The target was an HTH tetR-type domain-containing protein from Acinetobacter.

Target sequence: MNEVELDKNFKSSKEKAILETAYNLFKRQDYFRIGIDRIIEEAVVAKMTFYKYFPSKHQLILECLKYEIWIIQNTLNTRISSARPNGTMACLQTIYQWHLEQLSELDYRGNLIVKASIELSHLPEARLIIAVYNSWLFDLISILLEDLHITDKTLPQVIFNLLSGILLPTSLYVPCWSDIEYMITTVQTIKHPIN

Starting minibinder sequence: MEEEKEAEKKLLKKVKRRGFDSVEAYFDYKLALLKLSLRANRPEFKSREEFKSVVKDVFSLLLQQFAPYRPLYEKKEEYEEEIVEEIWDEQ

Modelled complex:
């Protein structure tokens, strides 16, 4: 396997080491708890090398957020492609399952998108980055529902909000797939035969 | 070039399944949504340079959804400057 081809978005192995180290640290703890000195030490790079690639902790956090989005989009696109032969409902279920799987991480307190929504909500760039991701996920859900002949504008928003809610560490409950499937099939039945 | 053409065909098939006549039509729709978000947040930026930096970041994320469709990537800097001109400069 060629490691260079797998590192398409990195300028060097040092940049990759810094970003991946920071990414893993931020996944385990809140952004504000992780200082640059700890990242440098764990990534085994000099402080000057860190600043060559990341002018500030703020910029590194934004790059980690964009890295998480890249990982999520590639993961979901791959899983949906694998689920496609089993039908559109299976594709929707795999999106749900991905969200559920995030809760299995040790000491789960939200993924980087949830943490950014809480800790970085005062930063307009972070809000815009999250909005671009949310638009992508909403479109993905909407398109799959259209494949089931559901053109209702409300259902995609409801499902998007339910899935996003799974990721909140303060969520009151996690809906089971059968609840989501019931909503989809109920809307499909009402809209299709009675119009 | 050949890899780009194969990726373009896959993207076009996906885009047409979503109800758009072309990759560009779907991109124009997504760009319009991005511009709405940028306009809503425009007052929170303190300088053209800050705004342009943010535009570069969020536009790159949009392009990532269309990777590796070369016609959009070849115009990346043109789109970024047009967004800044439209939303920041033409106030």
């Amino acid at each position: 396997m060629n490691e260079v081809e797998l590192d398409k978005n990195f300028k060097s192995s040092k940049e990759k080491a810094i970003l991946e180290t920071a990414y893993n640290l931020f996944k385990r703890q809140d952004y504000f708890r992780i200082g640059i000195d700890r990242i440098i030490e764990e990534a085994v790079v000099a402080k000057m090398t860190f600043y060559k690639y990341f002018p500030s902790k703020h910029q590194l956090i934004l790059e980690c957020l964009k890295y998480e989005i890249w990982i999520i989009q590639n993961t979901l696109n791959t899983r949906i492609s694998s689920a496609r032969p089993n039908g559109t409902m299976a594709c929707l279920q795999t999106i749900y399952q991905w969200h559920l799987e995030q809760l299995s991480e040790l000491d789960y307190r939200g993924n980087l998108i949830v943490k950014a929504s809480i800790e970085l909500s005062h930063l307009p760039e972070a809000r815009l980055i999250i909005a671009v991701y949310n638009s992508w996920l909403f479109d993905l859900i909407s398109i799959l529902l259209e494949d089931l002949h559901i053109t209702d504008k409300t259902l995609p928003q409801v499902i998007f909000n339910l899935l996003s809610g799974i990721l909140l560490p303060t969520s009151l409950y996690v809906p089971c797939w059968s609840d989501i499937e019931y909503m989809i099939t109920t809307v499909q039945t009402i809209k299709h035969p009675i119009n | 070039m050949e890899e780009e053409k194969e990726a373009e065909k896959k993207l076009l098939k996906k885009v047409k399944r979503r109800g758009f006549d072309s990759v560009e039509a779907y991109f124009d729709y997504k760009l319009a949504l991005l511009k709405l978000s940028l306009r809503a947040n425009r007052p929170e930026f303190k300088s053209r340079e800050e705004f342009k930096s943010v535009v570069k970041d969020v536009f790159s994320l949009l392009l990532q959804q269309f990777a590796p469709y070369r016609p959009l990537y070849e115009k990346k800097e043109e789109y970024e400057e047009e967004i800044v001109e439209e939303i920041w400069d033409e106030q």

All structures and effects on binding described here were computed, and none was measured in an experiment.

The first design carried the binder replacement N41→W and scored far below the starting sequence. N41, in helix 2, had hydrogen-bonded to target R127 and rested against target L128. The variant could not be placed reliably on the target, possibly because the indole was too bulky for this site.

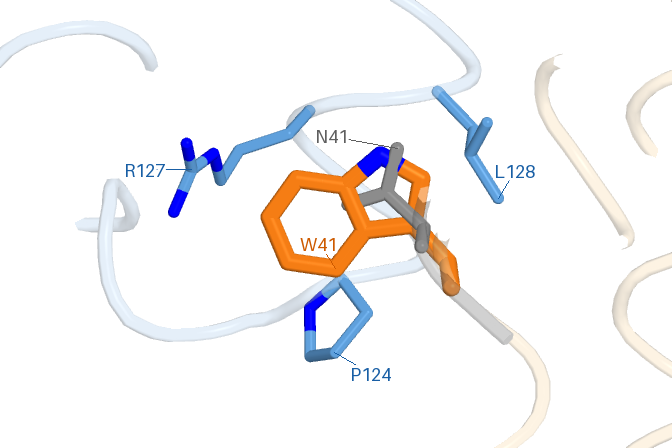
N41→W is shown near target P124, R127 and L128, with the old side chain gray, the new one orange and target residues blue. Here and below, any dashes link polar atoms that lie close in one sampled model; a bond that most other predictions lack is treated as absent in the text.

With F45→S and L61→E, predicted affinity fell sharply, and the binding mode was uncertain. F45, in the loop after helix 2, had covered target P124 and L128, while L61 in helix 3 had lain against target K66 and I129. Both replacements put polar groups on largely nonpolar surfaces, and either could have caused the loss.

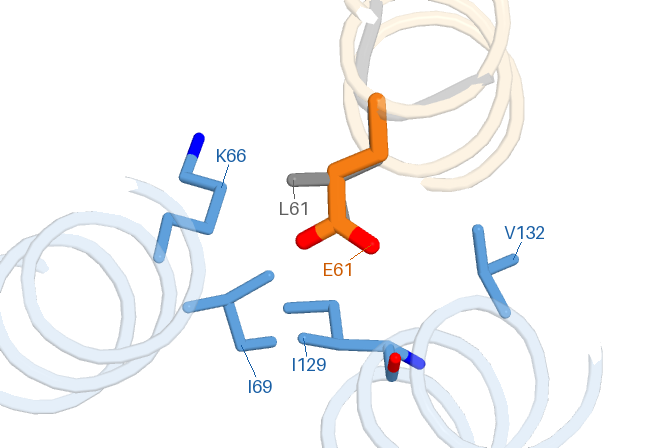
L61→E is overlaid on the earlier design's pose beside target K66, I69, I129 and V132.

Combining L38→N, D57→L and Q64→N made the modelled interaction much weaker. Binder L38 had contacted target L128, D57 had formed a salt bridge with target K66, and Q64 had met target W70 and hydrogen-bonded to Q73. No dependable complex emerged to show which change mattered, and the starting sequence remained the current lead.

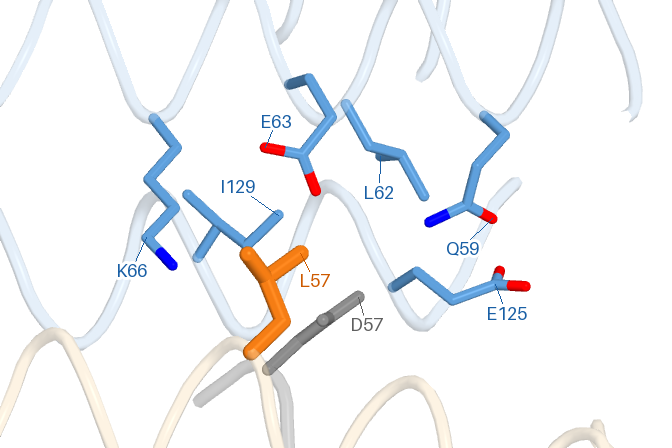
D57→L is shown with target L62, E63, K66, E125 and I129.

N41→V, on its own, outperformed the starting sequence in silico and became the current lead. Valine gave up the hydrogen bond to target R127 but packed against both P124 and L128. Elsewhere, binder K14 reached target I143 and binder R18 paired with target E146. Together with the tryptophan result, this suggested that the site suited a compact hydrophobic residue.

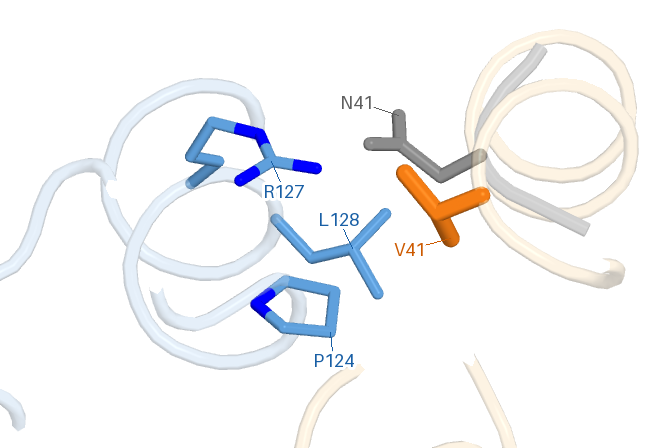
N41→V is shown with target P124, R127 and L128.

Predicted affinity rose again with R18→L and S37→D, and both were carried forward. In helix 1, R18 had formed salt bridges with target D139 and E146 while touching I143. Leucine lost the ion pairs and settled against S142 and I143, a plausible gain in nonpolar packing. D37 only grazed target L128 and A131. Binder Y26 also gained contact with target D139, and binder K30 a hydrogen bond to the target S135 backbone. The contributions of the two replacements were not separated.

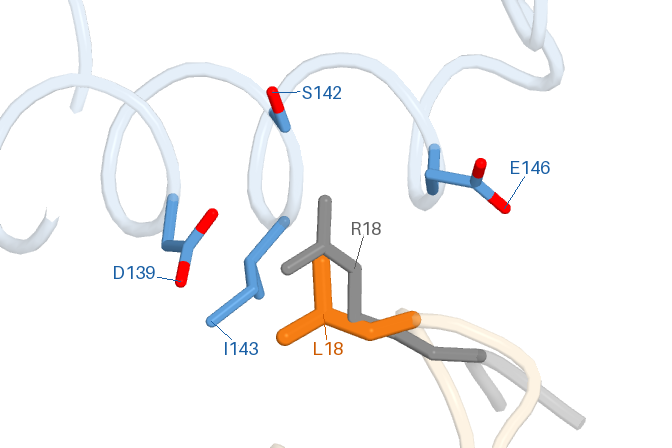
R18→L is shown with target D139, S142, I143 and E146.

A design with E6→A, K9→A and L61→V ranked level with the current lead and was not kept. Binder positions 6 and 9 had no lasting target contact in either form. Valine at 61 retained target I129 and V132 and exchanged I69 for K66, and binder L62 reached target V132. These gains may have offset the loss of the recently acquired Y26 and K30 contacts.

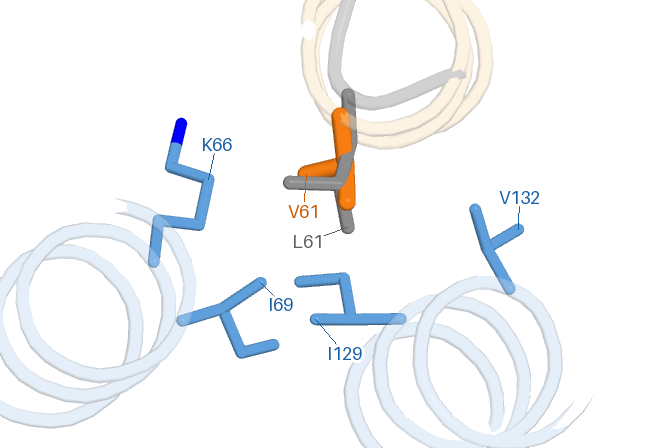
L61→V is shown with target K66, I69, I129 and V132.

Y26→F, D37→E and L61→I together underperformed by a wide margin in silico. Without its hydroxyl, binder residue 26 could not hydrogen-bond to target D139 and scarcely touched it, and binder K30 lost its bond to the target S135 backbone. E37 stayed marginal, while I61 met the same target residues as valine had. The missing hydroxyl was a plausible cause, though it was not tested alone.

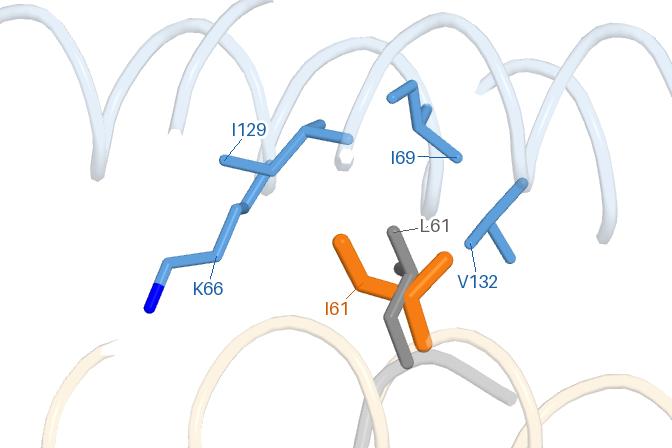
L61→I is shown with target K66, I69, I129 and V132.

The modelled interaction became far weaker with V58→Y, Q64→D and K76→H. Tyrosine kept valine's contact with target L128 and extended to V132, but the short, charged D64 lost target W70 and Q73. Binder residue 76 stayed clear of the target. Leaving W70 uncovered may have been costly, as may fitting a large ring into the middle of the interface.

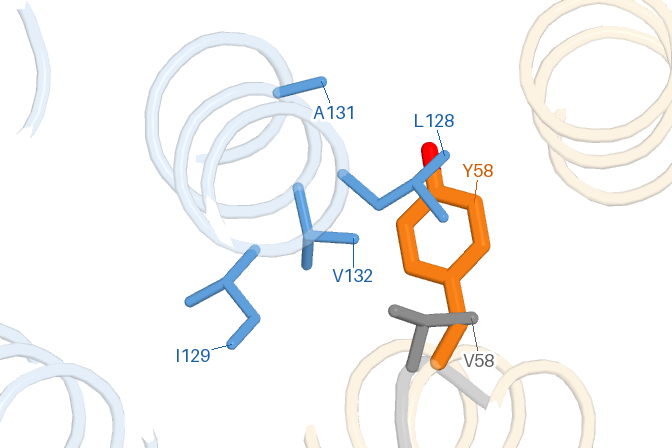
V58→Y is shown with target L128, I129, A131 and V132.

The design bearing L34→M, F45→L and Y73→F scored below the current lead. M34 lost leucine's faint contact with target V132, L45 still touched target P124, and binder residue 73 only brushed the target's N-terminal region in either form. These small differences explained little, although binder L38 also came away from target L128, and the Y26 and K30 contacts diminished.

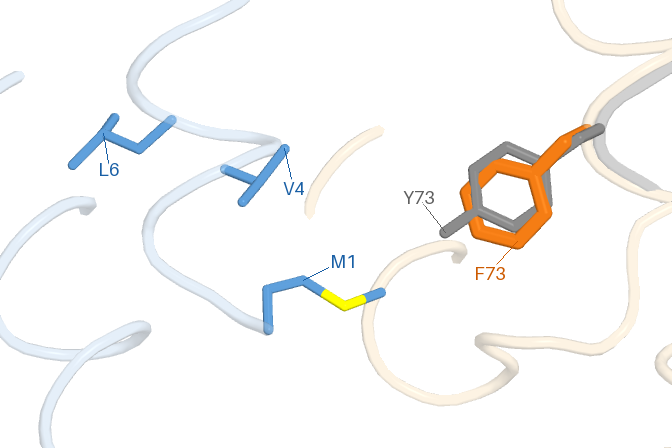
Y73→F is shown with target M1, V4 and L6.

Next, D57→M with Q64→L ranked worse than the current lead. D57 had paired with target K66 but sat close to the like charges of E63 and E125. Methionine removed that conflict and packed on target L62, K66, E125 and I129. Binder L64, however, contacted target L6 in place of W70 and Q73, which may have outweighed the added packing.

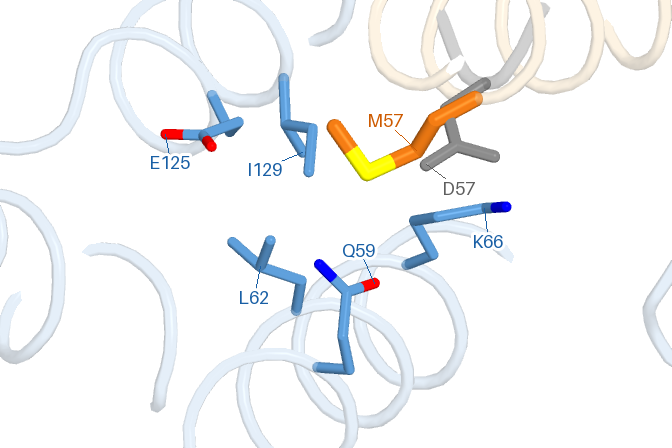
D57→M is shown with target L62, K66, E125 and I129.

M1→G left predicted affinity essentially unchanged and was not adopted. The binder's first residue had no persistent target contact before or after. Binder Y26 lost its packing against target D139, evidently at little cost.

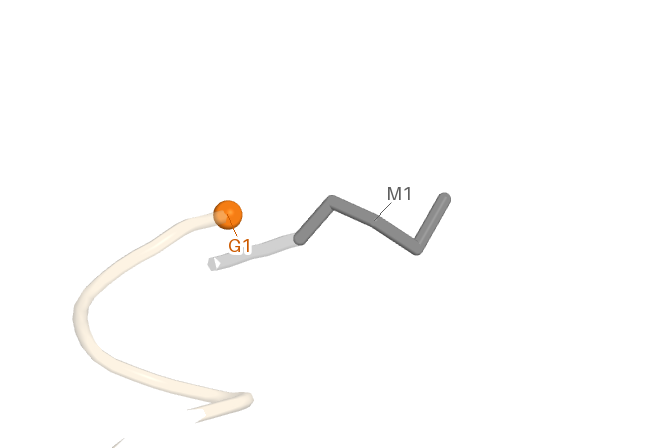
M1→G is shown with no target residue near enough to be drawn.

With L36→E, D57→M and L61→V, the modelled interaction grew stronger, and this design became the current lead. E36 lay outside the interface. M57 replaced a carboxylate near acidic residues with packing on target L62, E63 and I129, and V61 spanned target K66, I69, I129 and V132. Binder S60 hydrogen-bonded to target K66, and binder Q64 moved its hydrogen bond from target Q73 to the K66 backbone. Neither M57 nor V61 had given a gain in its earlier combination, so their value appeared to depend on the accompanying residues.

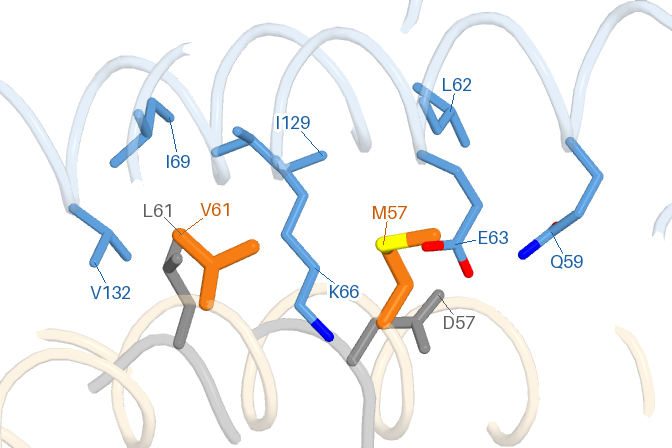
D57→M and L61→V are shown with target L62, E63, K66, I69, I129 and V132.

F45→K, V54→H and Q64→L lowered predicted affinity greatly. K45 traded packing on target P124 for a salt bridge with E125. H54 spread over target P124, E125 and L128, where valine had touched only E125. L64 lost the backbone hydrogen bond but packed on target K66, I69 and W70. Because binder E44 also left target P124, the added charge and bulk at 45 and 54 may have disturbed this nonpolar edge.

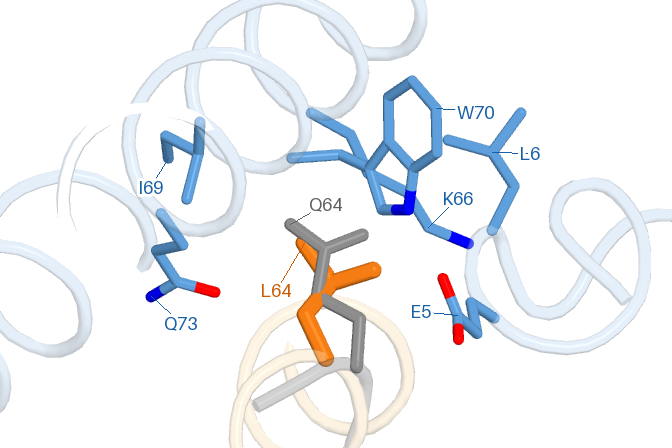
Q64→L is shown with target K66, I69, W70 and Q73.

A design combining Y26→R, K30→L and E44→D ranked far worse and yielded no trustworthy binding geometry. In the current lead, binder Y26 hydrogen-bonded to target D139, K30 engaged target S135 and D139, and E44 formed a salt bridge with target R127. Leucine could not supply lysine's polar bonds, and aspartate may have been too short to reach R127, but the individual effects were unresolved.

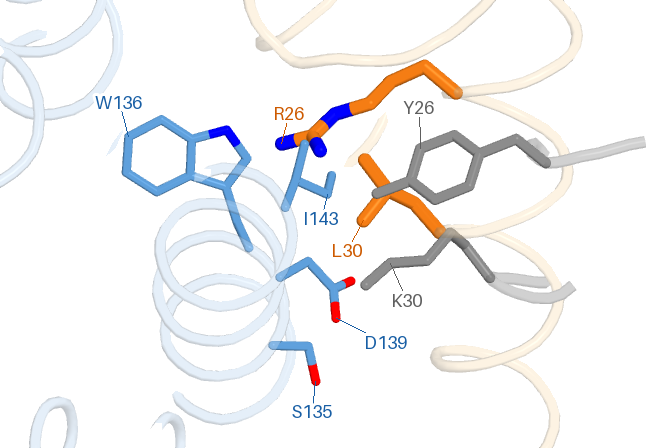
K30→L and Y26→R are shown with target S135, W136, D139 and I143.

The replacements R17→K, L18→V and K30→T underperformed in silico. K17 paired with target D147 but lacked arginine's packing on I143, and V18 kept target I143 while losing D139. T30 made no stable contact, forfeiting the bonds to target S135 and D139. This again suggested a need for a long, positively charged side chain at 30.

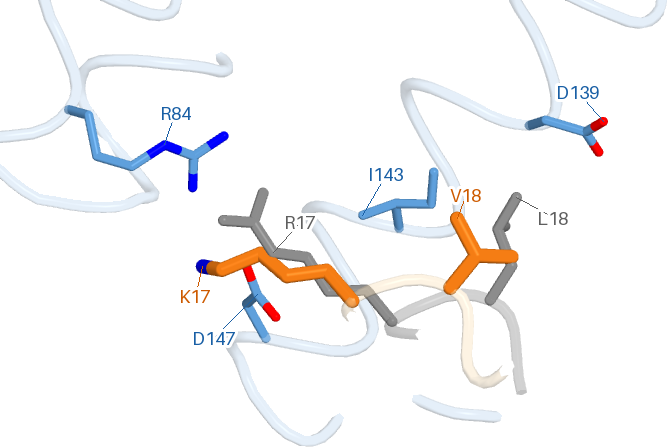
R17→K and L18→V are shown with target R84, D139, I143 and D147.

For V61→D with Q64→F, predicted affinity dropped steeply. D61 formed a salt bridge with target K66 but abandoned I69, I129 and V132. F64 lay against target W70 and Q73, without the hydrogen bond to the K66 backbone. As with glutamate earlier, a carboxylate at 61 was probably a poor match for the hydrophobic patch, even with a lysine nearby.

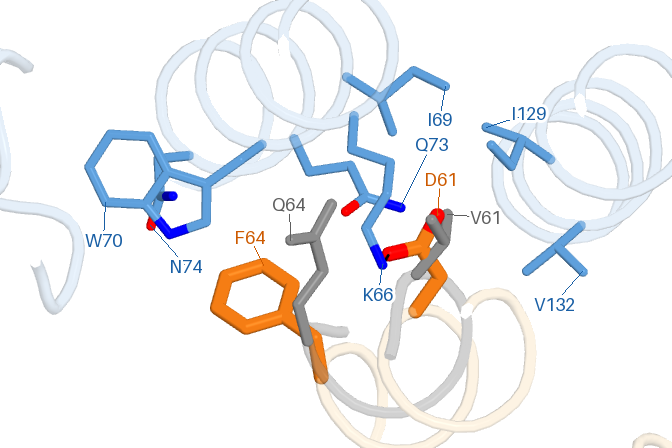
V61→D and Q64→F are shown with target K66, I69, W70, Q73, I129 and V132.

K14→Q, V54→A and Q64→L scored above the current lead and were all retained. Q14 only skimmed target I143, A54 preserved the contact with target E125, and binder F45 now reached E125 too. L64 exchanged a hydrogen bond for packing across target K66, I69 and W70. It had made those same contacts in the much lower-ranked design with K45 and H54, so they alone could not explain the gain. The smaller residue at 54 may have helped F45 settle.

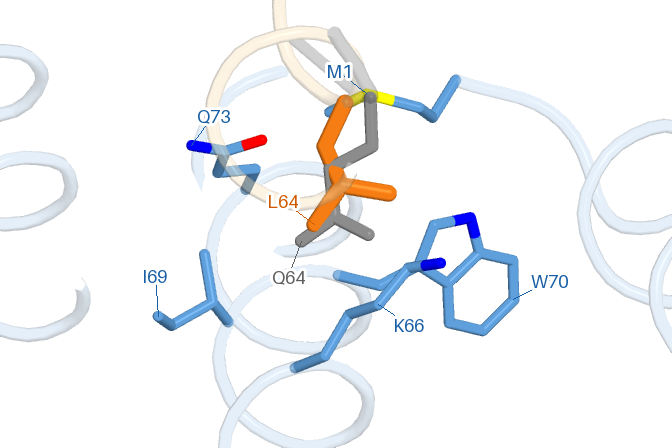
Q64→L is shown with target K66, I69, W70 and Q73.

Introducing R17→K, Q65→E and R70→K made no appreciable difference to the modelled interaction, and the current lead stood. K17 kept the salt bridge to target D147 and the packing on I143, and E65 rested on target W136 as glutamine had. K70, in helix 4, lost the salt bridge to target E5, which therefore seemed dispensable. The tolerance of K17 here pointed to V18 or T30 as the source of the earlier decline.

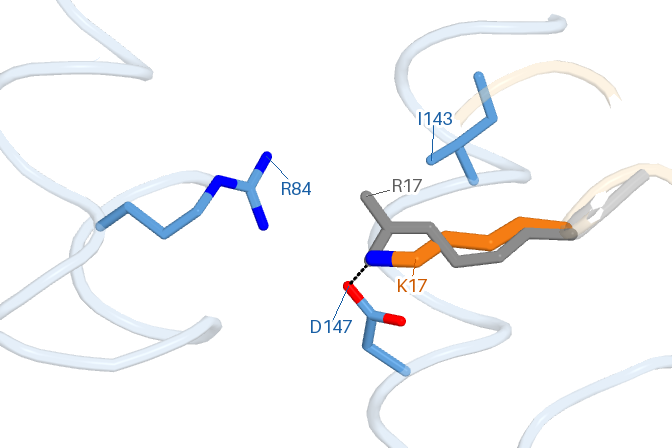
R17→K is shown with target R84, I143 and D147.

The best design overall carried K14→Q, R18→L, L36→E, S37→D, N41→V, V54→A, D57→M, L61→V and Q64→L. It ranked far better than the starting sequence, and its interface was predicted with confidence.

Final sequence: MEEEKEAEKKLLKQVKRLGFDSVEAYFDYKLALLKEDLRAVRPEFKSREEFKSAVKMVFSVLLLQFAPYRPLYEKKEEYEEEIVEEIWDEQ

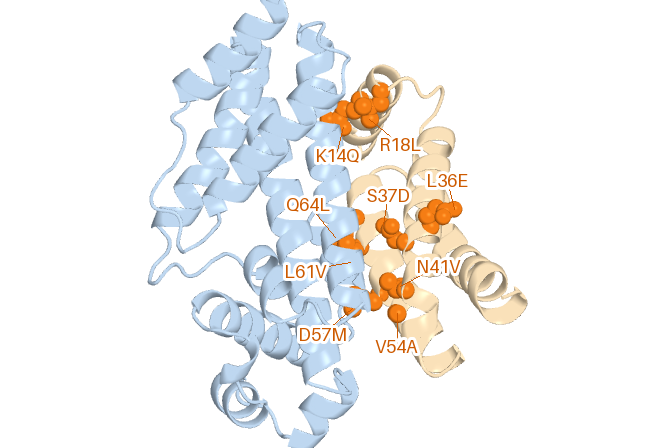
The final complex is shown with the target pale blue, the binder pale orange and side chains that differ from the start as orange spheres.

Overall, the predictions favored a hydrophobic center with polar anchors beside it. Target P124 and L128 were covered by binder L38, V41, F45 and V58, with the compact valine at 41 the only gain traced to a single replacement. In helix 3, the favored set was M57 against target L62 and I129, V61 against I69, I129 and V132, and L64 against I69 and W70, although each depended on context. Leucine at 18 suited target I143, and a small residue at 54 suited the surface at target E125.

The favored polar anchors were a tyrosine hydroxyl at 26 and lysine at 30, directed at target D139 and S135, and glutamate at 44 opposite target R127. Either arginine or lysine served at 17, facing target D147. The predictions argued against tryptophan at 41 and, less directly because replacements came in groups, against acidic residues at 61, polar residues at 45, bulky rings at 54 or 58, short polar residues at 64 and loss of the lysine at 30. New salt bridges obtained at the expense of nonpolar packing were not favored.